# Reading a nanobody interface, swap by swap

The target was a bacterial DUF4286 domain-containing protein, possibly just one domain of it: MIGGVVLYVVSCAFTDPAVAEAWVAWLRDGHLAEVCAAGARDAQVFRIDGDALRYDVHYRFGSRAAFERYLAEAAPRLRAEGLRRFPTALGLTYTRWVGEPVARVP

The starting binder was a nanobody: QVQLQESGGGLVQAGGSLRLSCAASGSIYSIDGAGWYRQAPGKQRELVAHSETGVPPDYADSVKGRFTISRDNAKNTVYLQMNSLKPEDTAVYYCNAFIRLRRWYWADYWGQGTQVTVSS

Co-folded model of the target and the binder:
Amino acid sequence: MIGGVVLYVVSCAFTDPAVAEAWVAWLRDGHLAEVCAAGARDAQVFRIDGDALRYDVHYRFGSRAAFERYLAEAAPRLRAEGLRRFPTALGLTYTRWVGEPVARVP
Amino acid sequence: QVQLQESGGGLVQAGGSLRLSCAASGSIYSIDGAGWYRQAPGKQRELVAHSETGVPPDYADSVKGRFTISRDNAKNTVYLQMNSLKPEDTAVYYCNAFIRLRRWYWADYWGQGTQVTVSS
């Protein structure tokens, strides 16, 4: 099945390696599970190769409706909680985007 | 391109008030979150206030009861009302905003800062 699934990407670049390490640990130790409890079917964190210290978090939602419900009902609270632990002044820079599958080889 | 422009800083006597503004220019869908940070000489930049749509605002303990963050979504502007100002509030104040640029794309932006100086 190609349609229905939504990929939500949260990308964060860091200036301080210690902050990045703590942030990844925080994701692993609870935050990824909270997003899944709020509707994501799974979550995966990637360290992006290159000179920049950057991580992408991939969340898959089972439908557009589930993703839009997450955005409306949970995302603001979860973002606020993350910012209390990791204020952007610590050198974090976020971008986020959304995609959907258009092709797959099983 | 989107830019954030702070204004409203200046020199004020202790006990006085200032209102900082942070206007987002350019074509945007919305401001989904915003905050004010400050940096005093020789100190690290610290969170002062943060607001996310649908979430109660969060404030640094040192400013609770004195500062209020708000937004005017029609003007794409974030405000910080600063009352009962103290010399310890002297700093450069920076706006940080979580901007929805397009329906399915977001990014963080910083303003260039505005100086607030509180004299005794």

Residues are numbered sequentially along each chain, with no antibody numbering scheme. Every structure and binding effect described here was computed rather than measured.

The site on the target combined a helical surface, including Glu68, Leu71, Pro76, Arg79, Leu83, Arg84 and Thr88, with a strand running through Tyr94, Arg96 and Val98. The nanobody's CDR3 loop paired with that strand through backbone hydrogen bonds, its CDR2 loop lay against the stretch from Pro76 to Arg84, and its framework covered Thr88 and Ala89. Each mutant was built on the current lead, the best design so far, and compared with it.

## 1. D58E and A107F

The D58E, A107F mutant was predicted to bind more weakly than the current lead, the starting nanobody. In CDR2, the longer Glu58 kept the salt bridge to the target's Arg84 but lost the packing that Asp58 had against it. In CDR3, Phe107 rested on the target's Thr95, which alanine had only grazed. That added contact did not bring a net gain, and neither swap was kept.

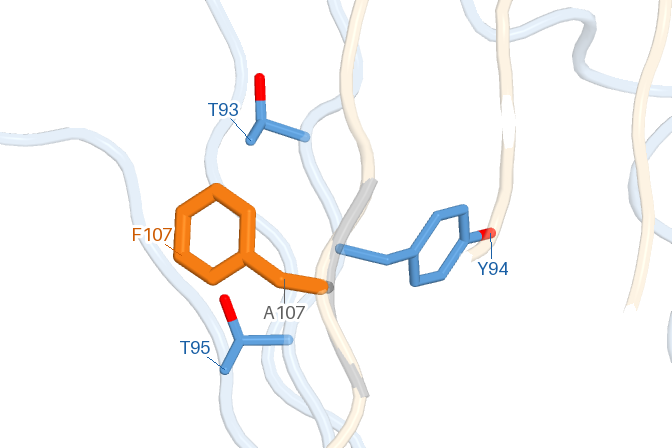
A107F near the target's Thr93, Tyr94 and Thr95, with the old side chain gray, the new one orange and target residues blue. These views use one predicted model apiece and draw its polar contacts as dashes; a bond that most other predictions lack is treated as absent in the text.

## 2. V55D and Y105D

With V55D and Y105D, predicted affinity fell sharply. Val55 in CDR2 had lain against the target's Pro76, and Tyr105 in CDR3 against its Trp97. The mutant could not be placed reliably on the target. Putting charges against two largely nonpolar rings was a plausible cause, though either swap might have dominated. Both were dropped.

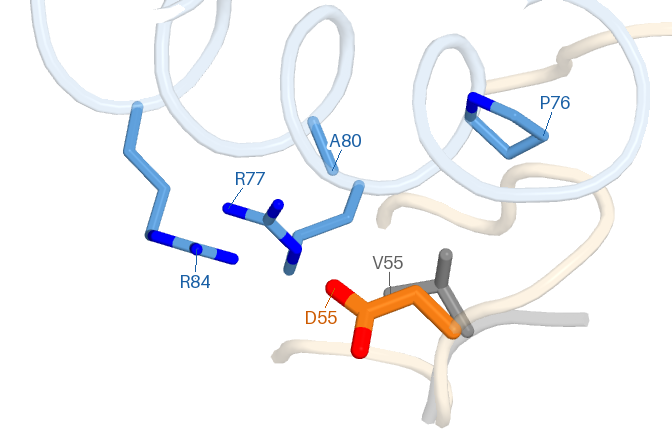
V55D laid onto the earlier design's pose, with the target's Pro76, Arg77, Ala80 and Arg84.

## 3. E52Y and Y105F

E52Y with Y105F gave a poorer predicted binder. Glu52 in CDR2 had formed a salt bridge with the target's Arg79 and touched Ala80; tyrosine packed against Arg79 and Leu83 but offered no charge. The binder's His50 and Asp58 also lost their packing on the target's Leu83 and Arg84, respectively. Phe105 still met the target's Trp97, so suspicion fell mainly on position 52. The lead stood.

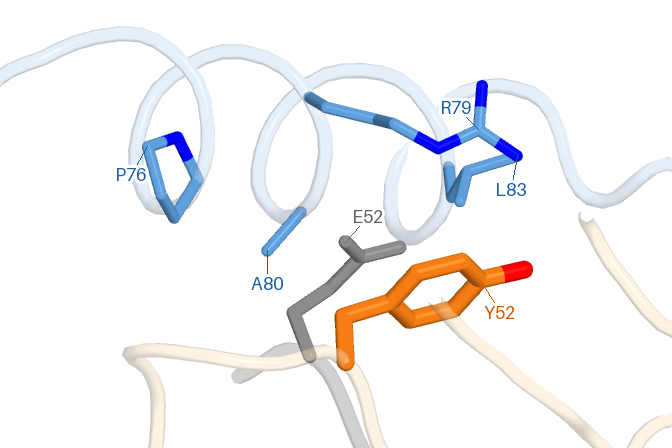
E52Y beside the target's Pro76, Arg79, Ala80 and Leu83.

## 4. D108S

D108S left the modelled interaction about as strong as before. Asp108 in CDR3 had made a salt bridge to the target's Arg79, and had both packed against and hydrogen-bonded to its Tyr94. Serine retained only the backbone-to-backbone bond with Tyr94. The acid apparently contributed little overall, perhaps because its contacts barely repaid the cost of shedding water. The swap was not adopted.

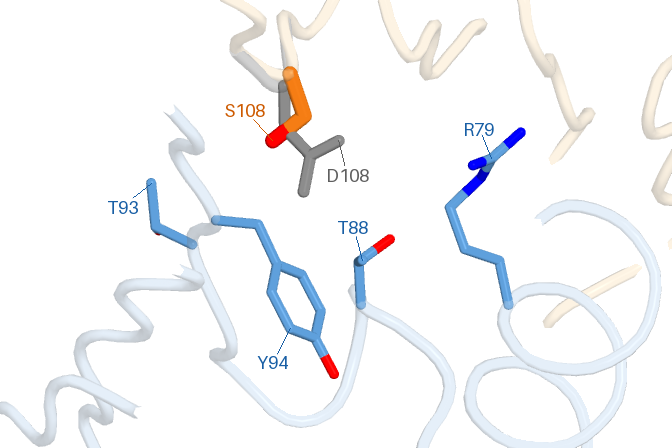
D108S with the target's Arg79, Thr88, Thr93 and Tyr94.

## 5. D108F

Mutant D108F had a much lower predicted affinity than the current lead. Phenylalanine kept the backbone bond to the target's Tyr94 and packed against Leu83, Thr88 and Tyr94, while the binder's Asp58 lost its packing on the target's Arg84. Since serine had managed without the salt bridge, the likelier trouble was a rigid ring crowding the interface. Asp108 stayed.

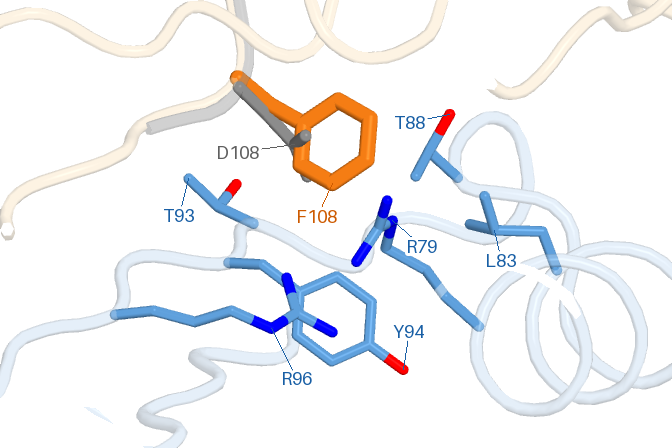
D108F among the target's Arg79, Leu83, Thr88, Thr93, Tyr94 and Arg96.

## 6. G33H and Y105F

The G33H, Y105F mutant was expected to bind less tightly than the current lead. Gly33 in CDR1 had only brushed the target's Arg79; histidine reached Leu83, and Phe105 stayed on the target's Trp97. The binder's Glu52 gained contact with Pro76, but its Asp58 and Phe98 lost their packing on the target's Arg84 and Arg79, respectively. The new bulk at 33 may have displaced its neighbors. Neither swap was retained.

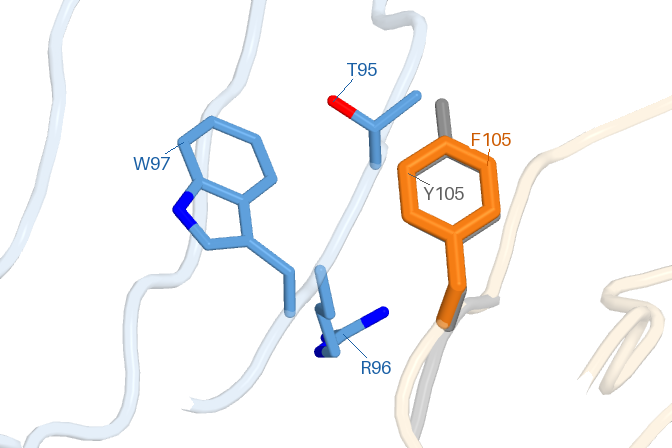
Y105F beside the target's Thr95, Arg96 and Trp97.

## 7. W104Y and Y105F

With W104Y and Y105F, predicted affinity rose. Trp104 in CDR3 had packed against the target's Phe67, Glu68, Leu71 and Val98. Tyrosine gave up Leu71 and a backbone bond to Val98, but reached Arg64 and hydrogen-bonded to Glu68. Phe105 remained on the target's Trp97, while the binder's Trp106 lost its packing on Val98.

A ring tipped with a hydroxyl plausibly suited this partly charged patch, although the two swaps were not separated. This mutant became the current lead.

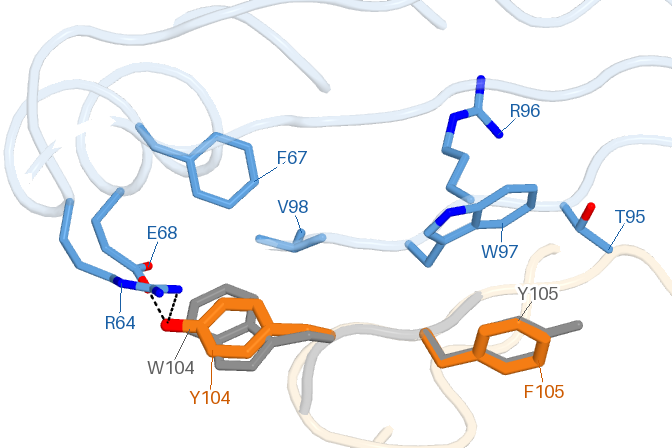
W104Y and Y105F with the target's Arg64, Phe67, Glu68, Thr95, Arg96, Trp97 and Val98.

## 8. G33F and W106F

G33F with W106F made a far poorer predicted binder, for which no dependable pose emerged. Trp106 in CDR3 had packed against the target's Leu71 and Arg96 and bonded to the Arg96 backbone. A smaller ring there may have left a gap, or a large ring replacing the binder's Gly33 may have found no room near the target's Arg79. Both swaps were discarded.

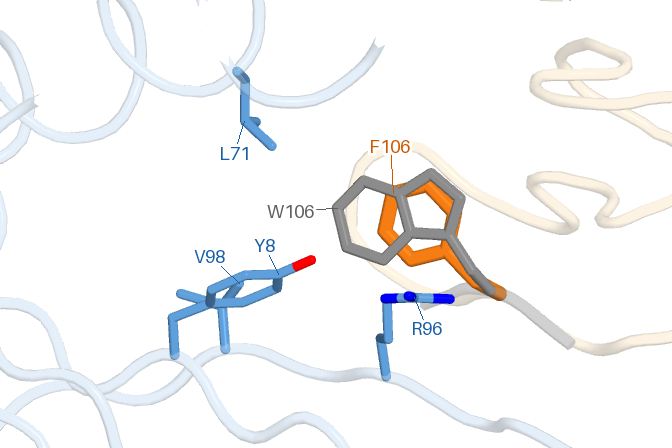
W106F laid onto the earlier design's pose, with the target's Tyr8, Leu71, Arg96 and Val98.

## 9. D108M

D108M reinforced the modelled interaction. Methionine gave up the salt bridge to the target's Arg79, kept the backbone bond to Tyr94 and packed against Thr88, Thr93 and Tyr94. The binder's Tyr104 also gained a backbone bond to the target's Val98. A flexible, unbranched side chain could probably fill space that serine left empty without the crowding of phenylalanine. Met108 joined the current lead.

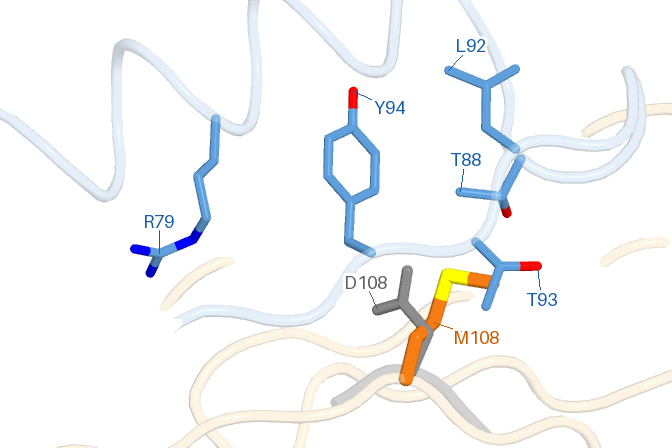
D108M with the target's Arg79, Thr88, Leu92, Thr93 and Tyr94.

## 10. N96Y

For mutant N96Y, predicted affinity dropped far below that of the current lead. The binder's Asn96, at the base of CDR3, had hydrogen-bonded to the target's Thr88, whereas tyrosine made no lasting target contact. Its hydroxyl presumably sat too far out to replace the compact amide, and its ring may have been hard to accommodate. Asn96 stayed.

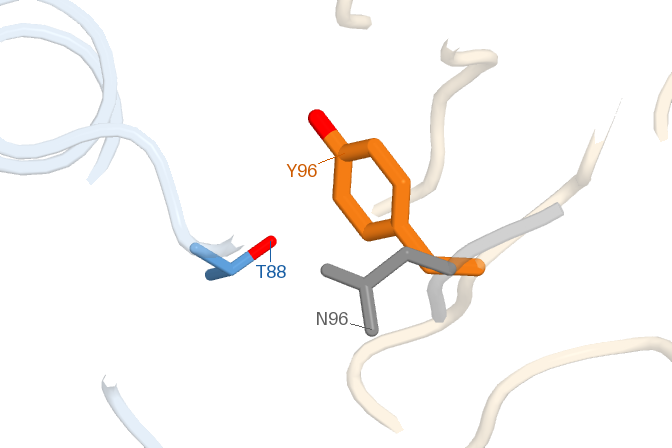
N96Y near the target's Thr88.

## 11. E52V and M108W

The E52V, M108W mutant was predicted to bind much more weakly. Val52 touched the target's Pro76 and Ala80 but lost the salt bridge to Arg79. Trp108 kept the backbone bond to the target's Tyr94 but traded Thr93 for Leu83, giving the contact pattern seen with phenylalanine. The binder's Phe105 also lost contact with the target's Thr95. Lost charge and excess bulk could both have contributed, and the lead was unchanged.

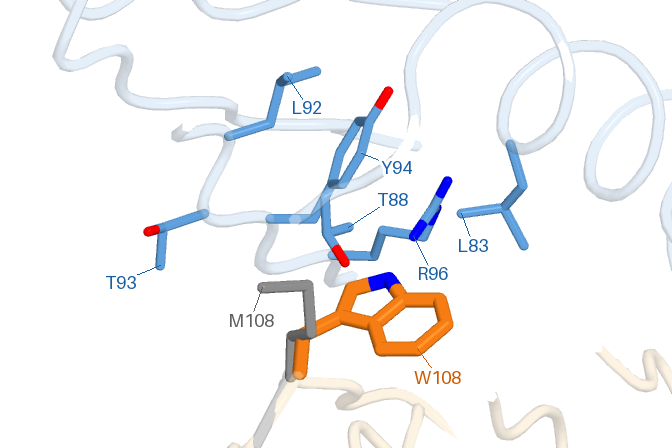
M108W among the target's Leu83, Thr88, Leu92, Thr93, Tyr94 and Arg96.

## 12. E52D

With E52D, computed affinity decreased. Aspartate carried the same charge on a shorter side chain, and it only skimmed the target's Arg79 and its neighbors, forming no salt bridge. The binder's Asp58 also lost its salt bridge to the target's Arg84. This single swap suggested that position 52 needed reach as well as charge, and Glu52 was retained.

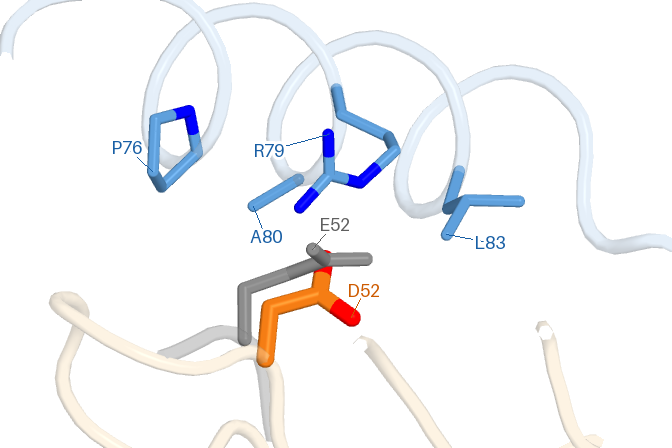
E52D near the target's Pro76, Arg79, Ala80 and Leu83.

## 13. R103N

R103N gave a weaker predicted binder. Arg103 in CDR3 had made only glancing contact with the target's Glu68, and asparagine made no persistent contact at all. So small a change did not readily explain the result, though a longer-range attraction between opposite charges may have been lost. Arg103 stayed.

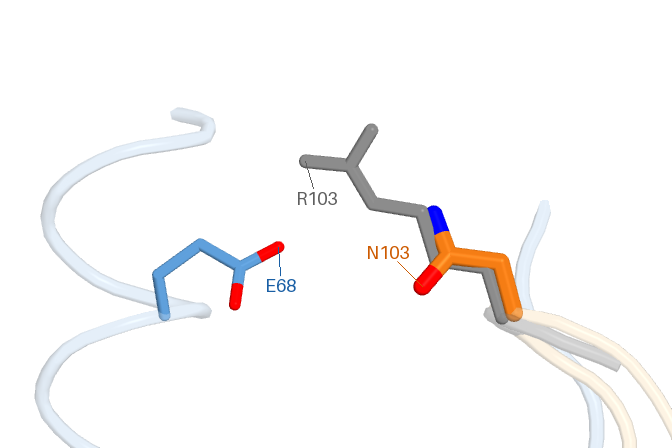
R103N near the target's Glu68.

## 14. E52L and Y104G

Together, E52L and Y104G undermined the modelled interaction. Leu52 packed against the target's Arg79, Ala80 and Leu83 without a salt bridge. Gly104 kept the backbone bond to the target's Val98 but lost all of tyrosine's side-chain contacts. The binder's Arg103 now sat near the like-charged target Arg64, and its Asp58 and Phe98 lost packing on the target's Arg84 and Arg79. The blame could not be divided, and both swaps were dropped.

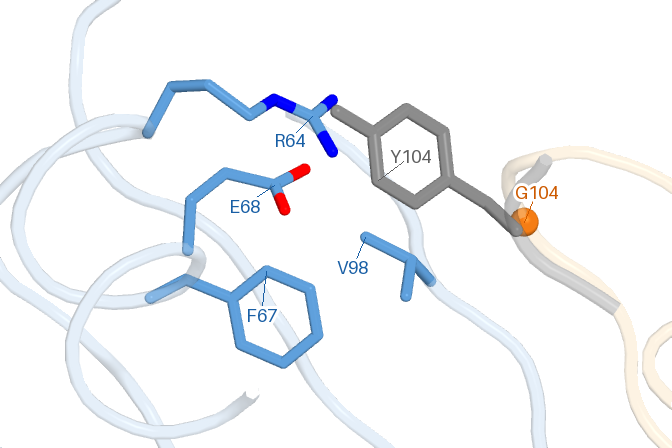
Y104G with the target's Arg64, Phe67, Glu68 and Val98.

## 15. F98W and W106S

The F98W, W106S mutant had a far lower predicted affinity than the current lead and no trustworthy pose. In CDR3, Phe98 had packed against the target's Arg79 and Arg96, and Trp106 against its Leu71, Arg96 and Val98. Serine could hardly cover the same surface, and a larger ring at 98 may have added crowding. Neither swap was kept.

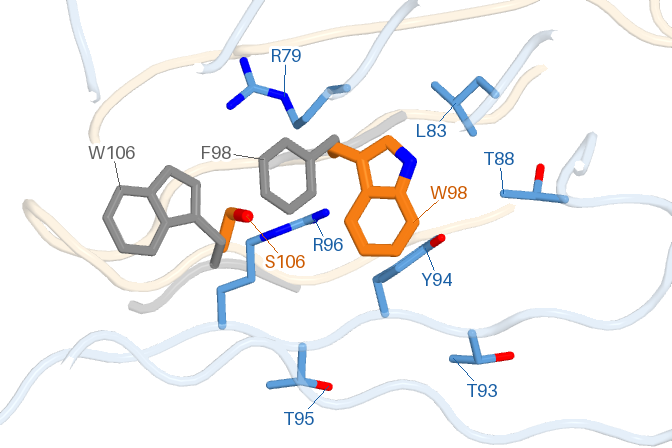
F98W and W106S laid onto the earlier design's pose, with the target's Arg79, Leu83, Thr88, Thr93, Tyr94, Thr95 and Arg96.

## 16. V55I

The V55I mutant was expected to bind on par with the current lead. Valine had touched the target's Pro76 and Arg77; isoleucine kept only Pro76, and the binder's Glu52 lost contact with the target's Ala80. Either branched, nonpolar side chain seemed adequate against the proline ring. Val55 remained.

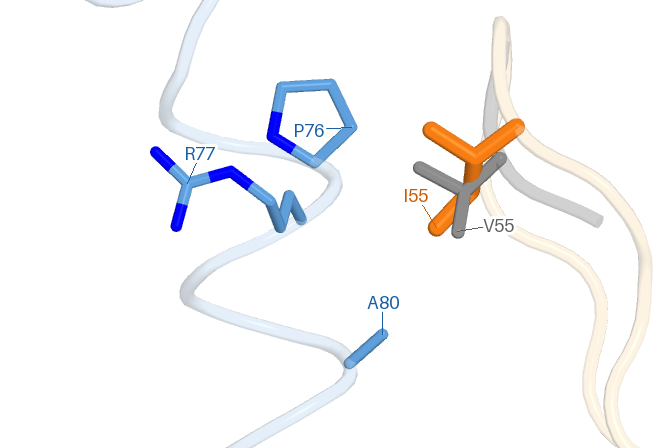
V55I beside the target's Pro76, Arg77 and Ala80.

## 17. D58Q and F98L

With D58Q and F98L, predicted affinity increased. Gln58 replaced the salt bridge to the target's Arg84 with a hydrogen bond and still packed against it. Leu98 met the target's Arg79 and Arg96, as phenylalanine had. Elsewhere, the backbone of the binder's Asp32 gained a hydrogen bond to the target's Arg79, and the binder's Trp106 reached the target's Tyr8. The smaller leucine may have let the surfaces settle closer, but neither swap was tested alone. Both entered the current lead.

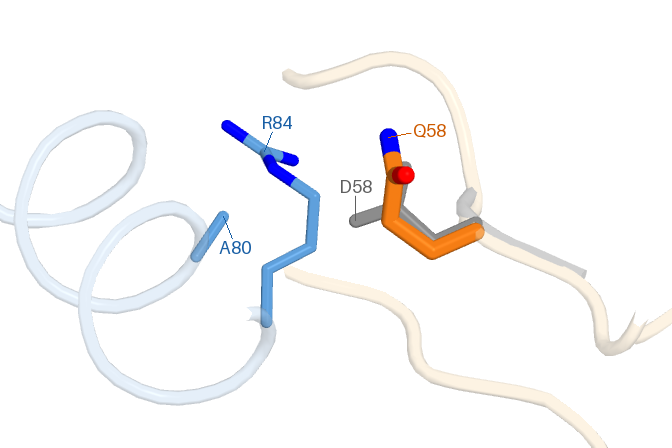
D58Q with the target's Ala80 and Arg84.

## 18. D32E

D32E produced essentially no change in predicted binding. In CDR1, Glu32 formed a salt bridge with the target's Arg79 in place of the backbone hydrogen bond made by Asp32. One polar contact apparently substituted for another of similar worth, and Asp32 was kept.

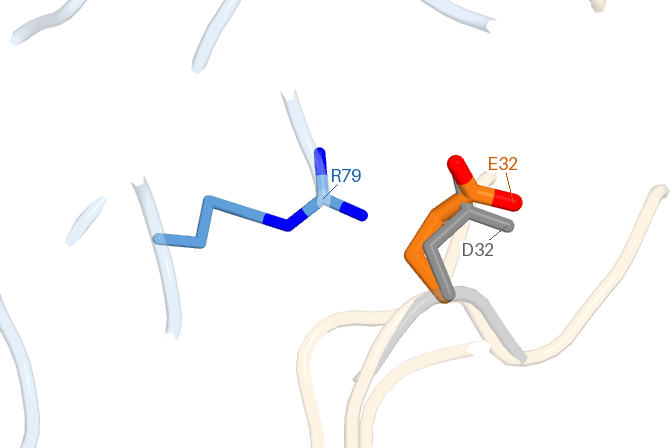
D32E beside the target's Arg79.

## The resulting design

The best design was mutant 17, which carried D58Q, F98L, W104Y, Y105F and D108M. It was predicted to bind far better than the starting nanobody, and its interface was modelled with confidence.

Its sequence was: QVQLQESGGGLVQAGGSLRLSCAASGSIYSIDGAGWYRQAPGKQRELVAHSETGVPPQYADSVKGRFTISRDNAKNTVYLQMNSLKPEDTAVYYCNALIRLRRYFWAMYWGQGTQVTVSS

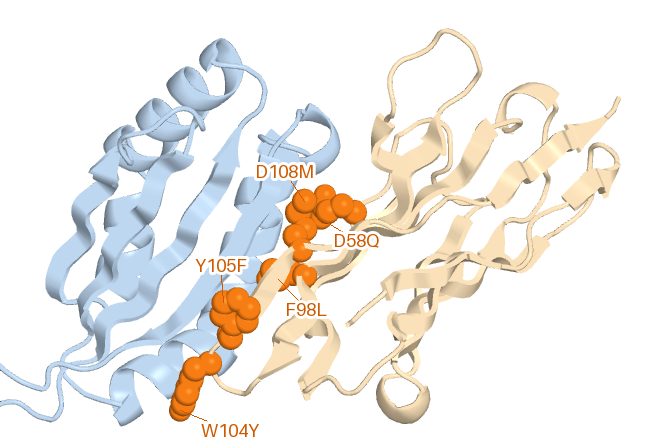
The final complex, with the target pale blue, the binder pale orange and side chains that differ from the start as orange spheres.

## What this target wants from a binder

The predictions favored a CDR3 paired by its backbone with the target's Tyr94, Arg96 and Val98. Along it, they favored binder Tyr104 against the target's Phe67 and Glu68, an aromatic ring at 105 on Trp97, and flexible Met108 against Thr88, Thr93 and Tyr94. The binder's Trp106 spanned the target's Tyr8, Leu71 and Arg96 through Val98. Both mutants that shrank it fared very poorly, though each carried a second swap.

Among polar contacts, the predictions favored binder Glu52 reaching the target's Arg79, compact Asn96 bonding to Thr88, and Arg103, which formed a salt bridge with Glu68 in the final model. Binder Gln58 and Leu98 were favored as a pair, and valine or isoleucine served at 55. The framework's Tyr37, Arg45 and Trp110 covered the target's Thr88 and Ala89 but were never varied.

The predictions argued against aromatic rings at binder positions 96 and 108 and against shortening Glu52. Less certainly, because the swaps came in pairs, they disfavored bulk at 33, uncharged residues at 52, glycine at 104 and aspartates at 55 and 105. A salt bridge was not valuable by default: the one from position 52 appeared to matter, while the one from 108 was better traded for well-fitted packing.